Scientist: The target is a MarR family transcriptional regulator from Actinomycetota, possibly just one domain: MTIASNTFGTALIGQTEKALNAILERQLAGTGVTEPQWVTLTLAVVGGGDLDRDELVGRVGAATRFSPAAVRERIGELSAAGLLRDGGDGRIQVTDEGRARFTQVRAAIGPITERLWGDLPVEDLAAAGRVLAVVLDRAHGELADA

The starting antibody Fv is: VH: QVQLKESGPGLVAPSQSLSITCTVSGFSLTSYAVNWVRQPPGKGLEWLGMIGLRGTTSYNSALKSRLSISKDNSKSQVFLKMNSLHTDDTARYYCARRVNNAFDYWGQGTTLTVSS VL: DIQMTQSPASLSASVGETVTITCRASGNIEVDLAWYQQKQGKSPQLLVYYAVALADGVPSRFSGSGSGTQYSLKINSLQPEDFGSYYCQHGNSPPSTFGGGTKLEIK

Predicted complex (target, then binder):
Amino acid sequence: MTIASNTFGTALIGQTEKALNAILERQLAGTGVTEPQWVTLTLAVVGGGDLDRDELVGRVGAATRFSPAAVRERIGELSAAGLLRDGGDGRIQVTDEGRARFTQVRAAIGPITERLWGDLPVEDLAAAGRVLAVVLDRAHGELADA
Amino acid sequence: QVQLKESGPGLVAPSQSLSITCTVSGFSLTSYAVNWVRQPPGKGLEWLGMIGLRGTTSYNSALKSRLSISKDNSKSQVFLKMNSLHTDDTARYYCARRVNNAFDYWGQGTTLTVSS
Amino acid sequence: DIQMTQSPASLSASVGETVTITCRASGNIEVDLAWYQQKQGKSPQLLVYYAVALADGVPSRFSGSGSGTQYSLKINSLQPEDFGSYYCQHGNSPPSTFGGGTKLEIK
């Protein structure tokens, strides 16, 4: 499907996200990690690899809008796969295999994102990022007011 | 084996122009962007600009009016030109390959001194 | 434009110690942060990208962490080859900005 206009709006944003997500899913194929599990693993790694379980649930929920129950299910799946483990006292830890999987996927993604936007004008990327960040923050506010 | 190597004039007078060549090997300029970074003596790193795999250029806004980056894919060379040199442009100049929003390989750098 | 504030500017430590260097972004950069090591007279070398991913060949005693606006590089059990300068970088294309650097010296 080709958009006839590059007008900023929900259609363009939505189609862009869907195409990027399909590419990510392709890179995750064969790794044993689904996209929701990937987001969960990523935020666990980015959070330092040892963090409060409820904090991780909150961060994943804020990033994905998944329910806490859905996020806890992803944590359980990742634990069963040996990528996370129970750290005791309500903590979740990323295992060595979890870090290795994170690095593997990031290494596969890097060349792809360079092909997709790595050579776009830096001013255009900065403007797009600023606008999307503002819209995202306002959208979170709209969701909180409902 | 990925390598980048800068070559330049070494010493240039104020108000003149700089031309530095980055010669790359072990990768294609059609597959990776190349960036230019400088470091004045005893100071930190300053990004100057980049040239993308399809030839699009971007520049540090503070220096944009004086910079030009181009490349020759067939010769594996990237070129940095800087006009209207000041003594403040004295620095070590690096080229670096970009991937994963980072610079994974750097040249050894070439020193430019701007002095009368 | 994102400004990177790196601290401390200098740090003295002994072999075997653990040190932490921090980098604060003026706005949310969502893990688009790299760390570089630069030894005296040499080119920078990539240590970490995406805030947490170690570059090839980097020893496991290095680790990166952080999100949003706050990021850290931790070096466990310092070795003699770890002394030098360290820089963070917001690596998302425009504009790419470096922190001011941290000079790590042997005590």

How does it sit?

Colleague: Every structure and outcome here is computed, and none is measured. H: and L: mark the antibody's heavy and light chains, each numbered sequentially; unprefixed residues are the target's. H:Arg54 and H:Arg98 form salt bridges with Asp119 and Glu114. L:Val52 rests against Val45, Val46 and Phe102, while CDR-L3 reaches Val122, Leu125 and Ala126.

Scientist: The opening round is L:Tyr50→Phe, in CDR-L2, where the tyrosine lies against Arg106. What happens?

Colleague: Predicted binding is essentially unchanged. Phenylalanine keeps that contact, suggesting the hydroxyl adds little here.

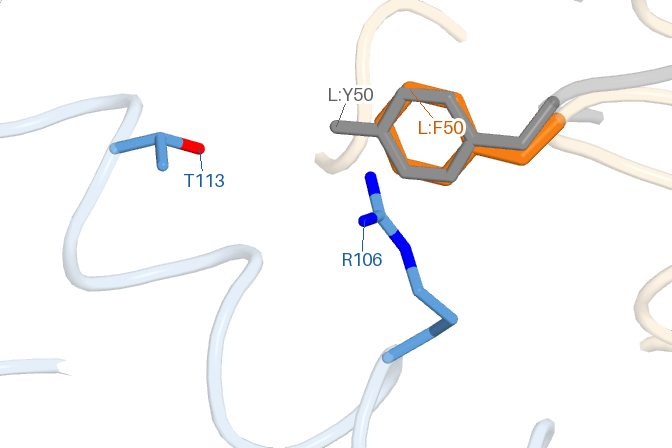
L:Tyr50→Phe near Arg106 and Thr113, with the old side chain gray, the new one orange and target residues blue. The close-ups each come from a single predicted structure, whose polar contacts are dashed; the text counts only contacts that most of the models share.

Scientist: And L:Ala53→Val, in the same loop? The alanine only grazes Phe102.

Colleague: That is predicted to impair binding. Valine presses against Phe102, but L:Val52 loses its contact with that ring, so the extra bulk may displace its neighbor.

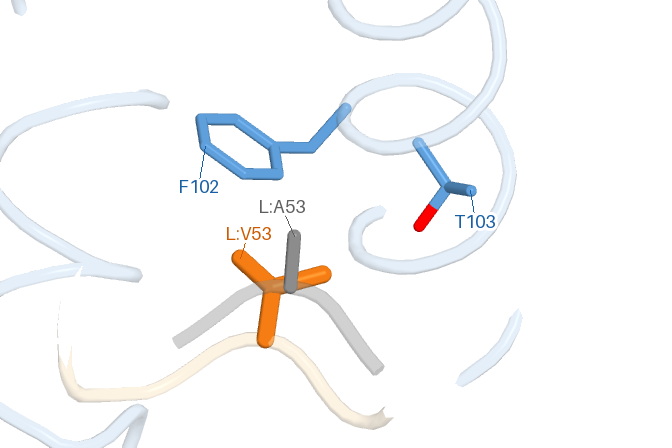
L:Ala53→Val with Phe102 and Thr103.

Scientist: What about L:Tyr50→Arg, replacing the ring beside Arg106?

Colleague: A predicted loss. H:Asn100 gains a hydrogen bond to Arg106, but two positive side chains now sit close together and probably repel.

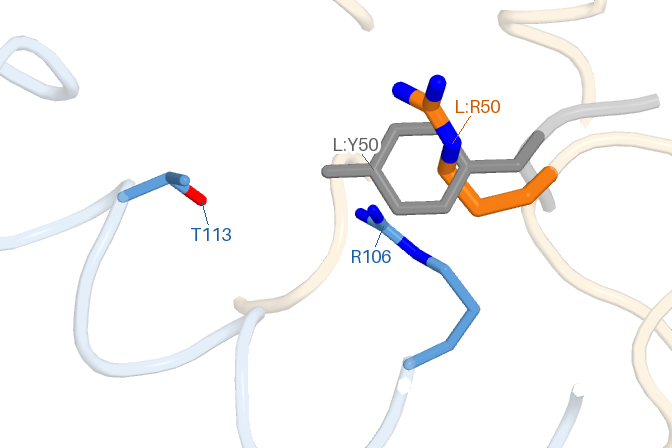
L:Tyr50→Arg with Arg106 and Thr113.

Scientist: Next comes H:Gly52→Leu + H:Arg54→Lys + L:Tyr50→Phe + L:Pro94→Thr. The glycine skims Asp119, the arginine bonds to Asp119 and the Arg115 backbone, the tyrosine meets Arg106, and the proline touches Val122 and Ala126.

Colleague: The set is predicted to destabilize the complex. The pose shifts. Leucine and lysine both touch Asp119, but arginine's salt bridge and hydrogen bonds disappear, and threonine hardly reaches Val122. Those losses may matter, though no single mutation can be blamed.

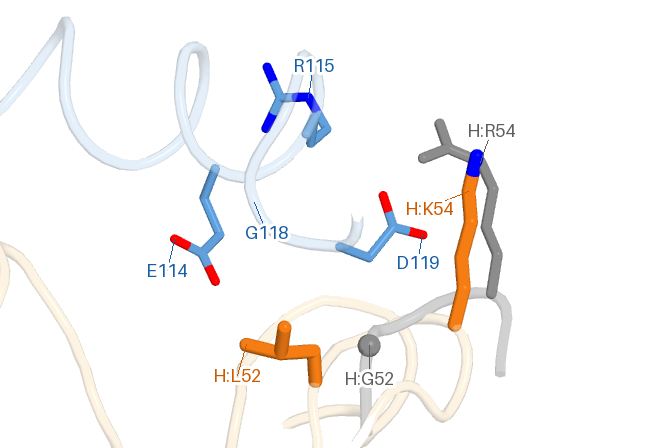
H:Arg54→Lys and H:Gly52→Leu with Glu114, Arg115, Gly118 and Asp119.

Scientist: How does L:Val52→Phe fare? That valine contacts Val45, Val46 and Phe102.

Colleague: It is predicted to improve binding and enters the parent sequence. The antibody repositions, with the ring against Val45, Arg99 and Phe102. L:Glu30 now meets Val46, L:Tyr49 meets Thr103, and H:Asn100 meets Ala107. The larger side chain probably covers this partly hydrophobic patch more fully.

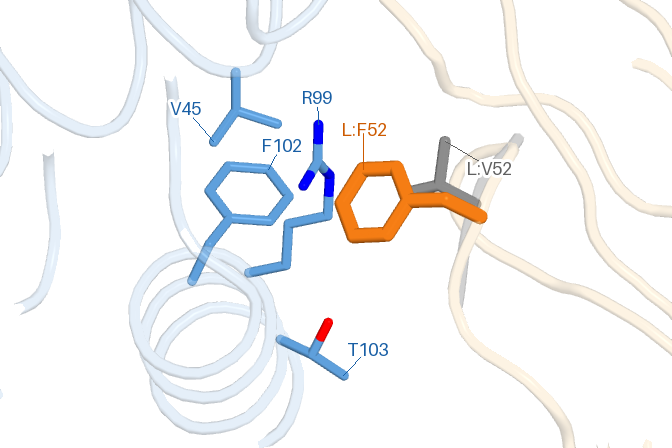
L:Val52→Phe with Val45, Arg99, Phe102 and Thr103, the old binder overlaid on the new pose.

Scientist: Then L:Glu30→Asp, shortening the CDR-L1 residue that leans on Val46?

Colleague: The prediction hardly moves, so glutamate stays. Aspartate still reaches Val46, apparently making the extra length unnecessary.

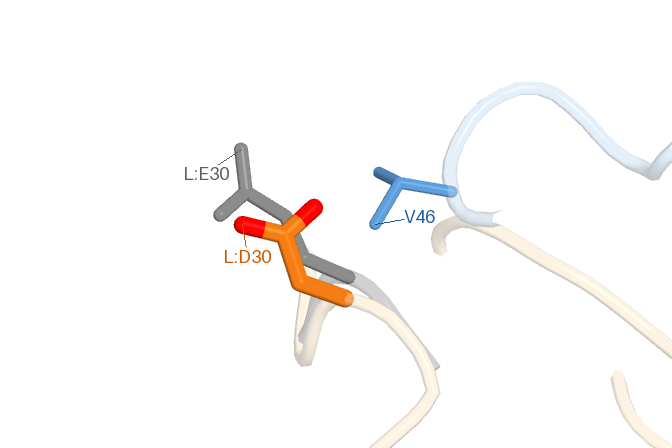
L:Glu30→Asp beside Val46.

Scientist: Consider H:Val99→Ile + L:Phe52→Val + L:Pro94→Thr + L:Pro95→Thr. The phenylalanine contacts Val45, Arg99 and Phe102, L:Pro94 touches Val122, and the other two have no consistent partner.

Colleague: A large predicted loss. Isoleucine reaches Gly110 and Pro111, but position L:52 lets go of Arg99, and the new contacts of L:Glu30, L:Tyr49 and H:Asn100 vanish. Removing the ring plausibly contributes, although replacing two prolines could also loosen CDR-L3.

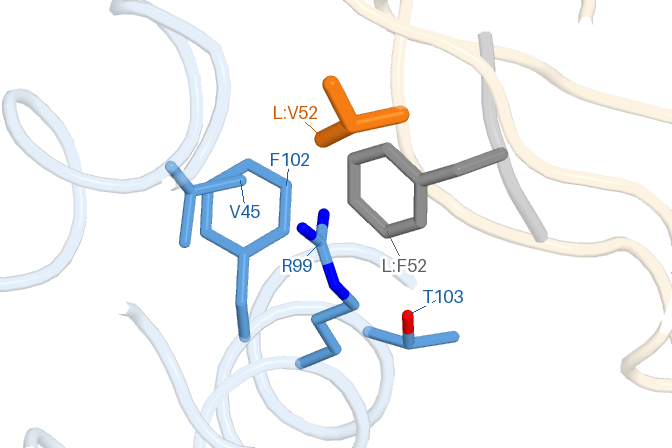
L:Phe52→Val with Val45, Arg99, Phe102 and Thr103.

Scientist: In the parent sequence, L:Ala53 now rests on Thr103. What does L:Ala53→Asn do?

Colleague: It is predicted to impair binding severely. Asparagine hydrogen-bonds to Thr103, yet L:Tyr49 loses Thr103 and H:Asn100 loses Ala107. As with valine, this position may have too little room.

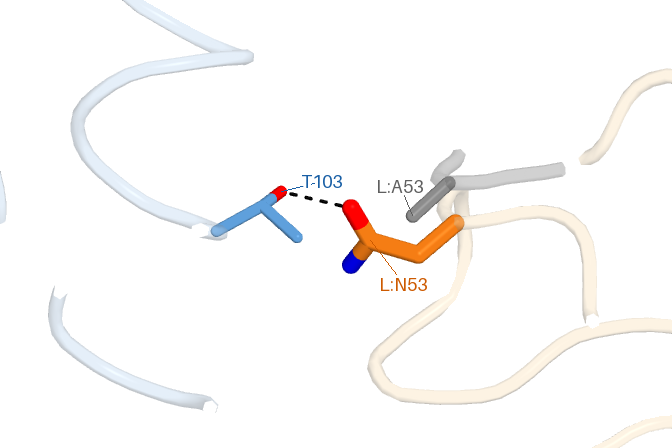
L:Ala53→Asn beside Thr103.

Scientist: And H:Asn101→His, in CDR-H3, where asparagine just brushes Glu114?

Colleague: That is predicted to be neutral and isn't kept. Histidine remains equally marginal, so probably neither contributes much.

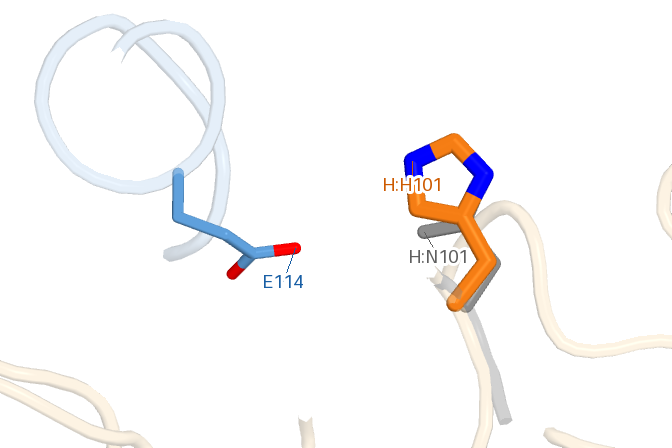
H:Asn101→His beside Glu114.

Scientist: Now H:Leu53→Phe + H:Arg54→His + H:Asn100→Phe + L:Tyr50→Thr. The originals contact Arg115, Arg115 plus Asp119, Ala107, and Arg106, respectively.

Colleague: Together they are predicted to destabilize the complex greatly. H:Phe53 adds a contact with Glu114, but histidine lacks the Asp119 salt bridge and the hydrogen bond to Arg115, while threonine scarcely reaches Arg106. Either loss could matter; this round cannot separate them.

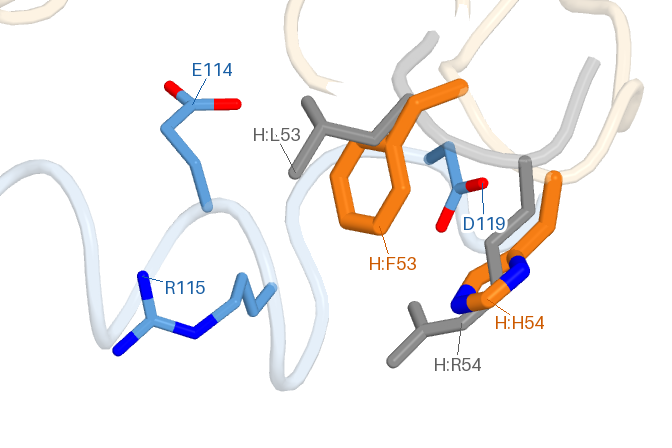
H:Leu53→Phe and H:Arg54→His with Glu114, Arg115 and Asp119.

Scientist: What of L:Ala51→Tyr? This CDR-L2 alanine makes no lasting contact.

Colleague: A predicted gain, and it is carried forward. Tyrosine lies against Val45 and Gly48 and hydrogen-bonds to the Val45 backbone. L:Tyr50 also picks up Thr103, and L:Ser67 reaches Gly47. The longer side chain seems to bridge a gap to the end of that helix.

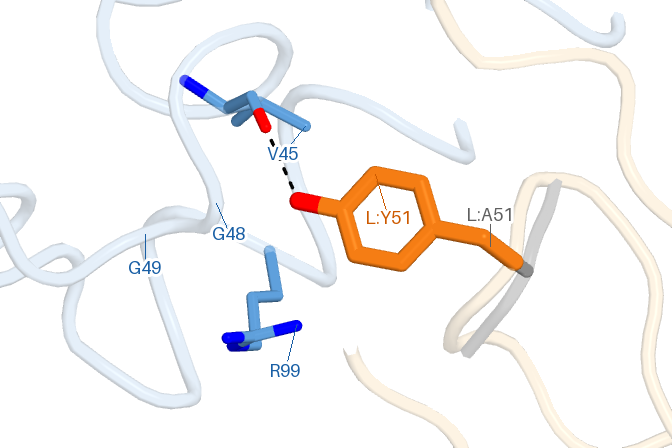
L:Ala51→Tyr with Val45, Gly48, Gly49 and Arg99.

Scientist: Take H:Tyr32→His + H:Thr56→Gly + L:Ala53→Ser + L:Pro94→Gln. The tyrosine has no regular partner, the threonine hydrogen-bonds to the Asp119 backbone, the alanine grazes Thr103, and the proline rests on Val122.

Colleague: The combination is predicted to stabilize the complex, so all four join the parent sequence. Serine hydrogen-bonds to Thr103, perhaps fitting where asparagine is too big. Glycine bonds to Asp119 through its own backbone, glutamine skims Val122 and Ala126, and histidine has no steady contact. L:Tyr50 gains a hydrogen bond to the Arg106 backbone, while H:Arg54 loses its salt bridge. No one mutation can take the credit.

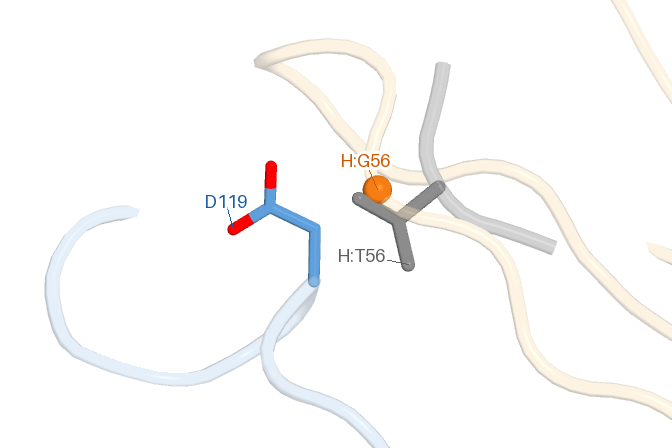
H:Thr56→Gly beside Asp119.

Scientist: L:Asp32, in CDR-L1, now has a salt bridge to Arg106. What about L:Asp32→His?

Colleague: Predicted binding stays about level, and aspartate is retained. Histidine only brushes Arg106, and L:Tyr50 loses its hydrogen bond there. The contacts don't explain why this costs so little.

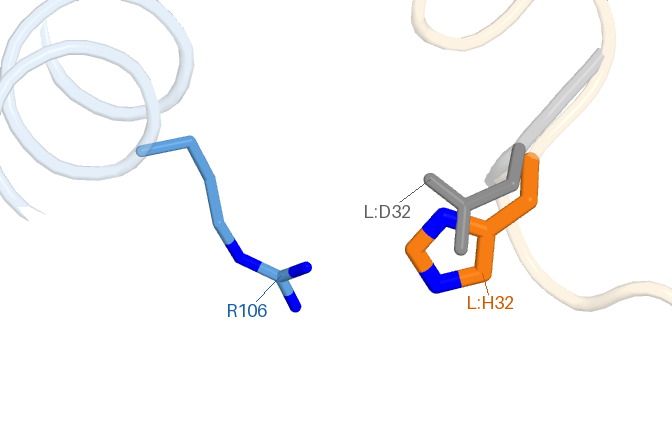
L:Asp32→His beside Arg106.

Scientist: And L:Glu30→Ser? By now the glutamate has just a glancing contact with Val46.

Colleague: There is no appreciable predicted change, and the parent sequence stands. Serine touches Val46 just as lightly, suggesting the charge is dispensable.

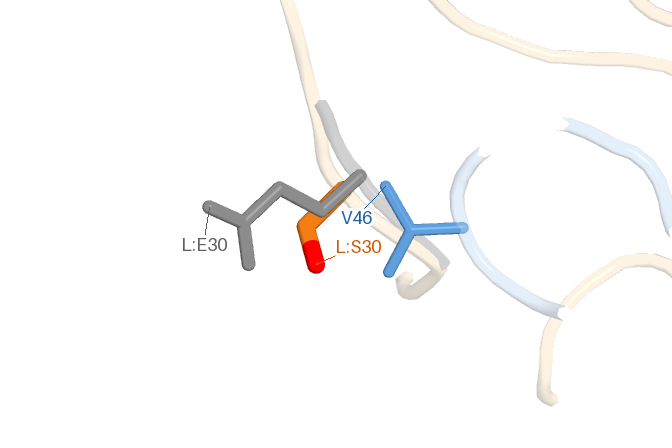
L:Glu30→Ser beside Val46.

Scientist: Which design comes out best overall?

Colleague: The one carrying H:Tyr32→His + H:Thr56→Gly + L:Ala51→Tyr + L:Val52→Phe + L:Ala53→Ser + L:Pro94→Gln. It has a confidently modelled interface and a large predicted gain over the start.

Its sequence is: VH: QVQLKESGPGLVAPSQSLSITCTVSGFSLTSHAVNWVRQPPGKGLEWLGMIGLRGGTSYNSALKSRLSISKDNSKSQVFLKMNSLHTDDTARYYCARRVNNAFDYWGQGTTLTVSS VL: DIQMTQSPASLSASVGETVTITCRASGNIEVDLAWYQQKQGKSPQLLVYYYFSLADGVPSRFSGSGSGTQYSLKINSLQPEDFGSYYCQHGNSQPSTFGGGTKLEIK

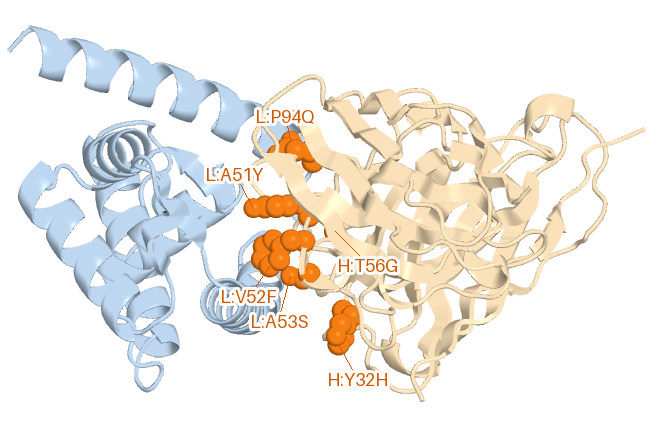
The final complex, with the target pale blue, the binder pale orange and the changed side chains as orange spheres.

Scientist: So what does this target want from a binder?

Colleague: The predictions chiefly favor aromatic side chains in CDR-L2: phenylalanine at L:52 against Val45, Arg99 and Phe102, tyrosine at L:51 reaching the Val45 backbone, and a ring at L:50 along Arg106. L:53 appears to need something small, alanine or serine.

On the heavy chain, the favored design keeps H:Arg54 hydrogen-bonded to Arg115 and Asp119, and H:Arg98 paired with Glu114. Both replacements of H:Arg54 accompany predicted losses, though always alongside other mutations. L:30, L:32 and H:101 tolerate the substitutions tried.

The predictions argue against positive charge at L:50, valine or asparagine at L:53, and shrinking the ring at L:52.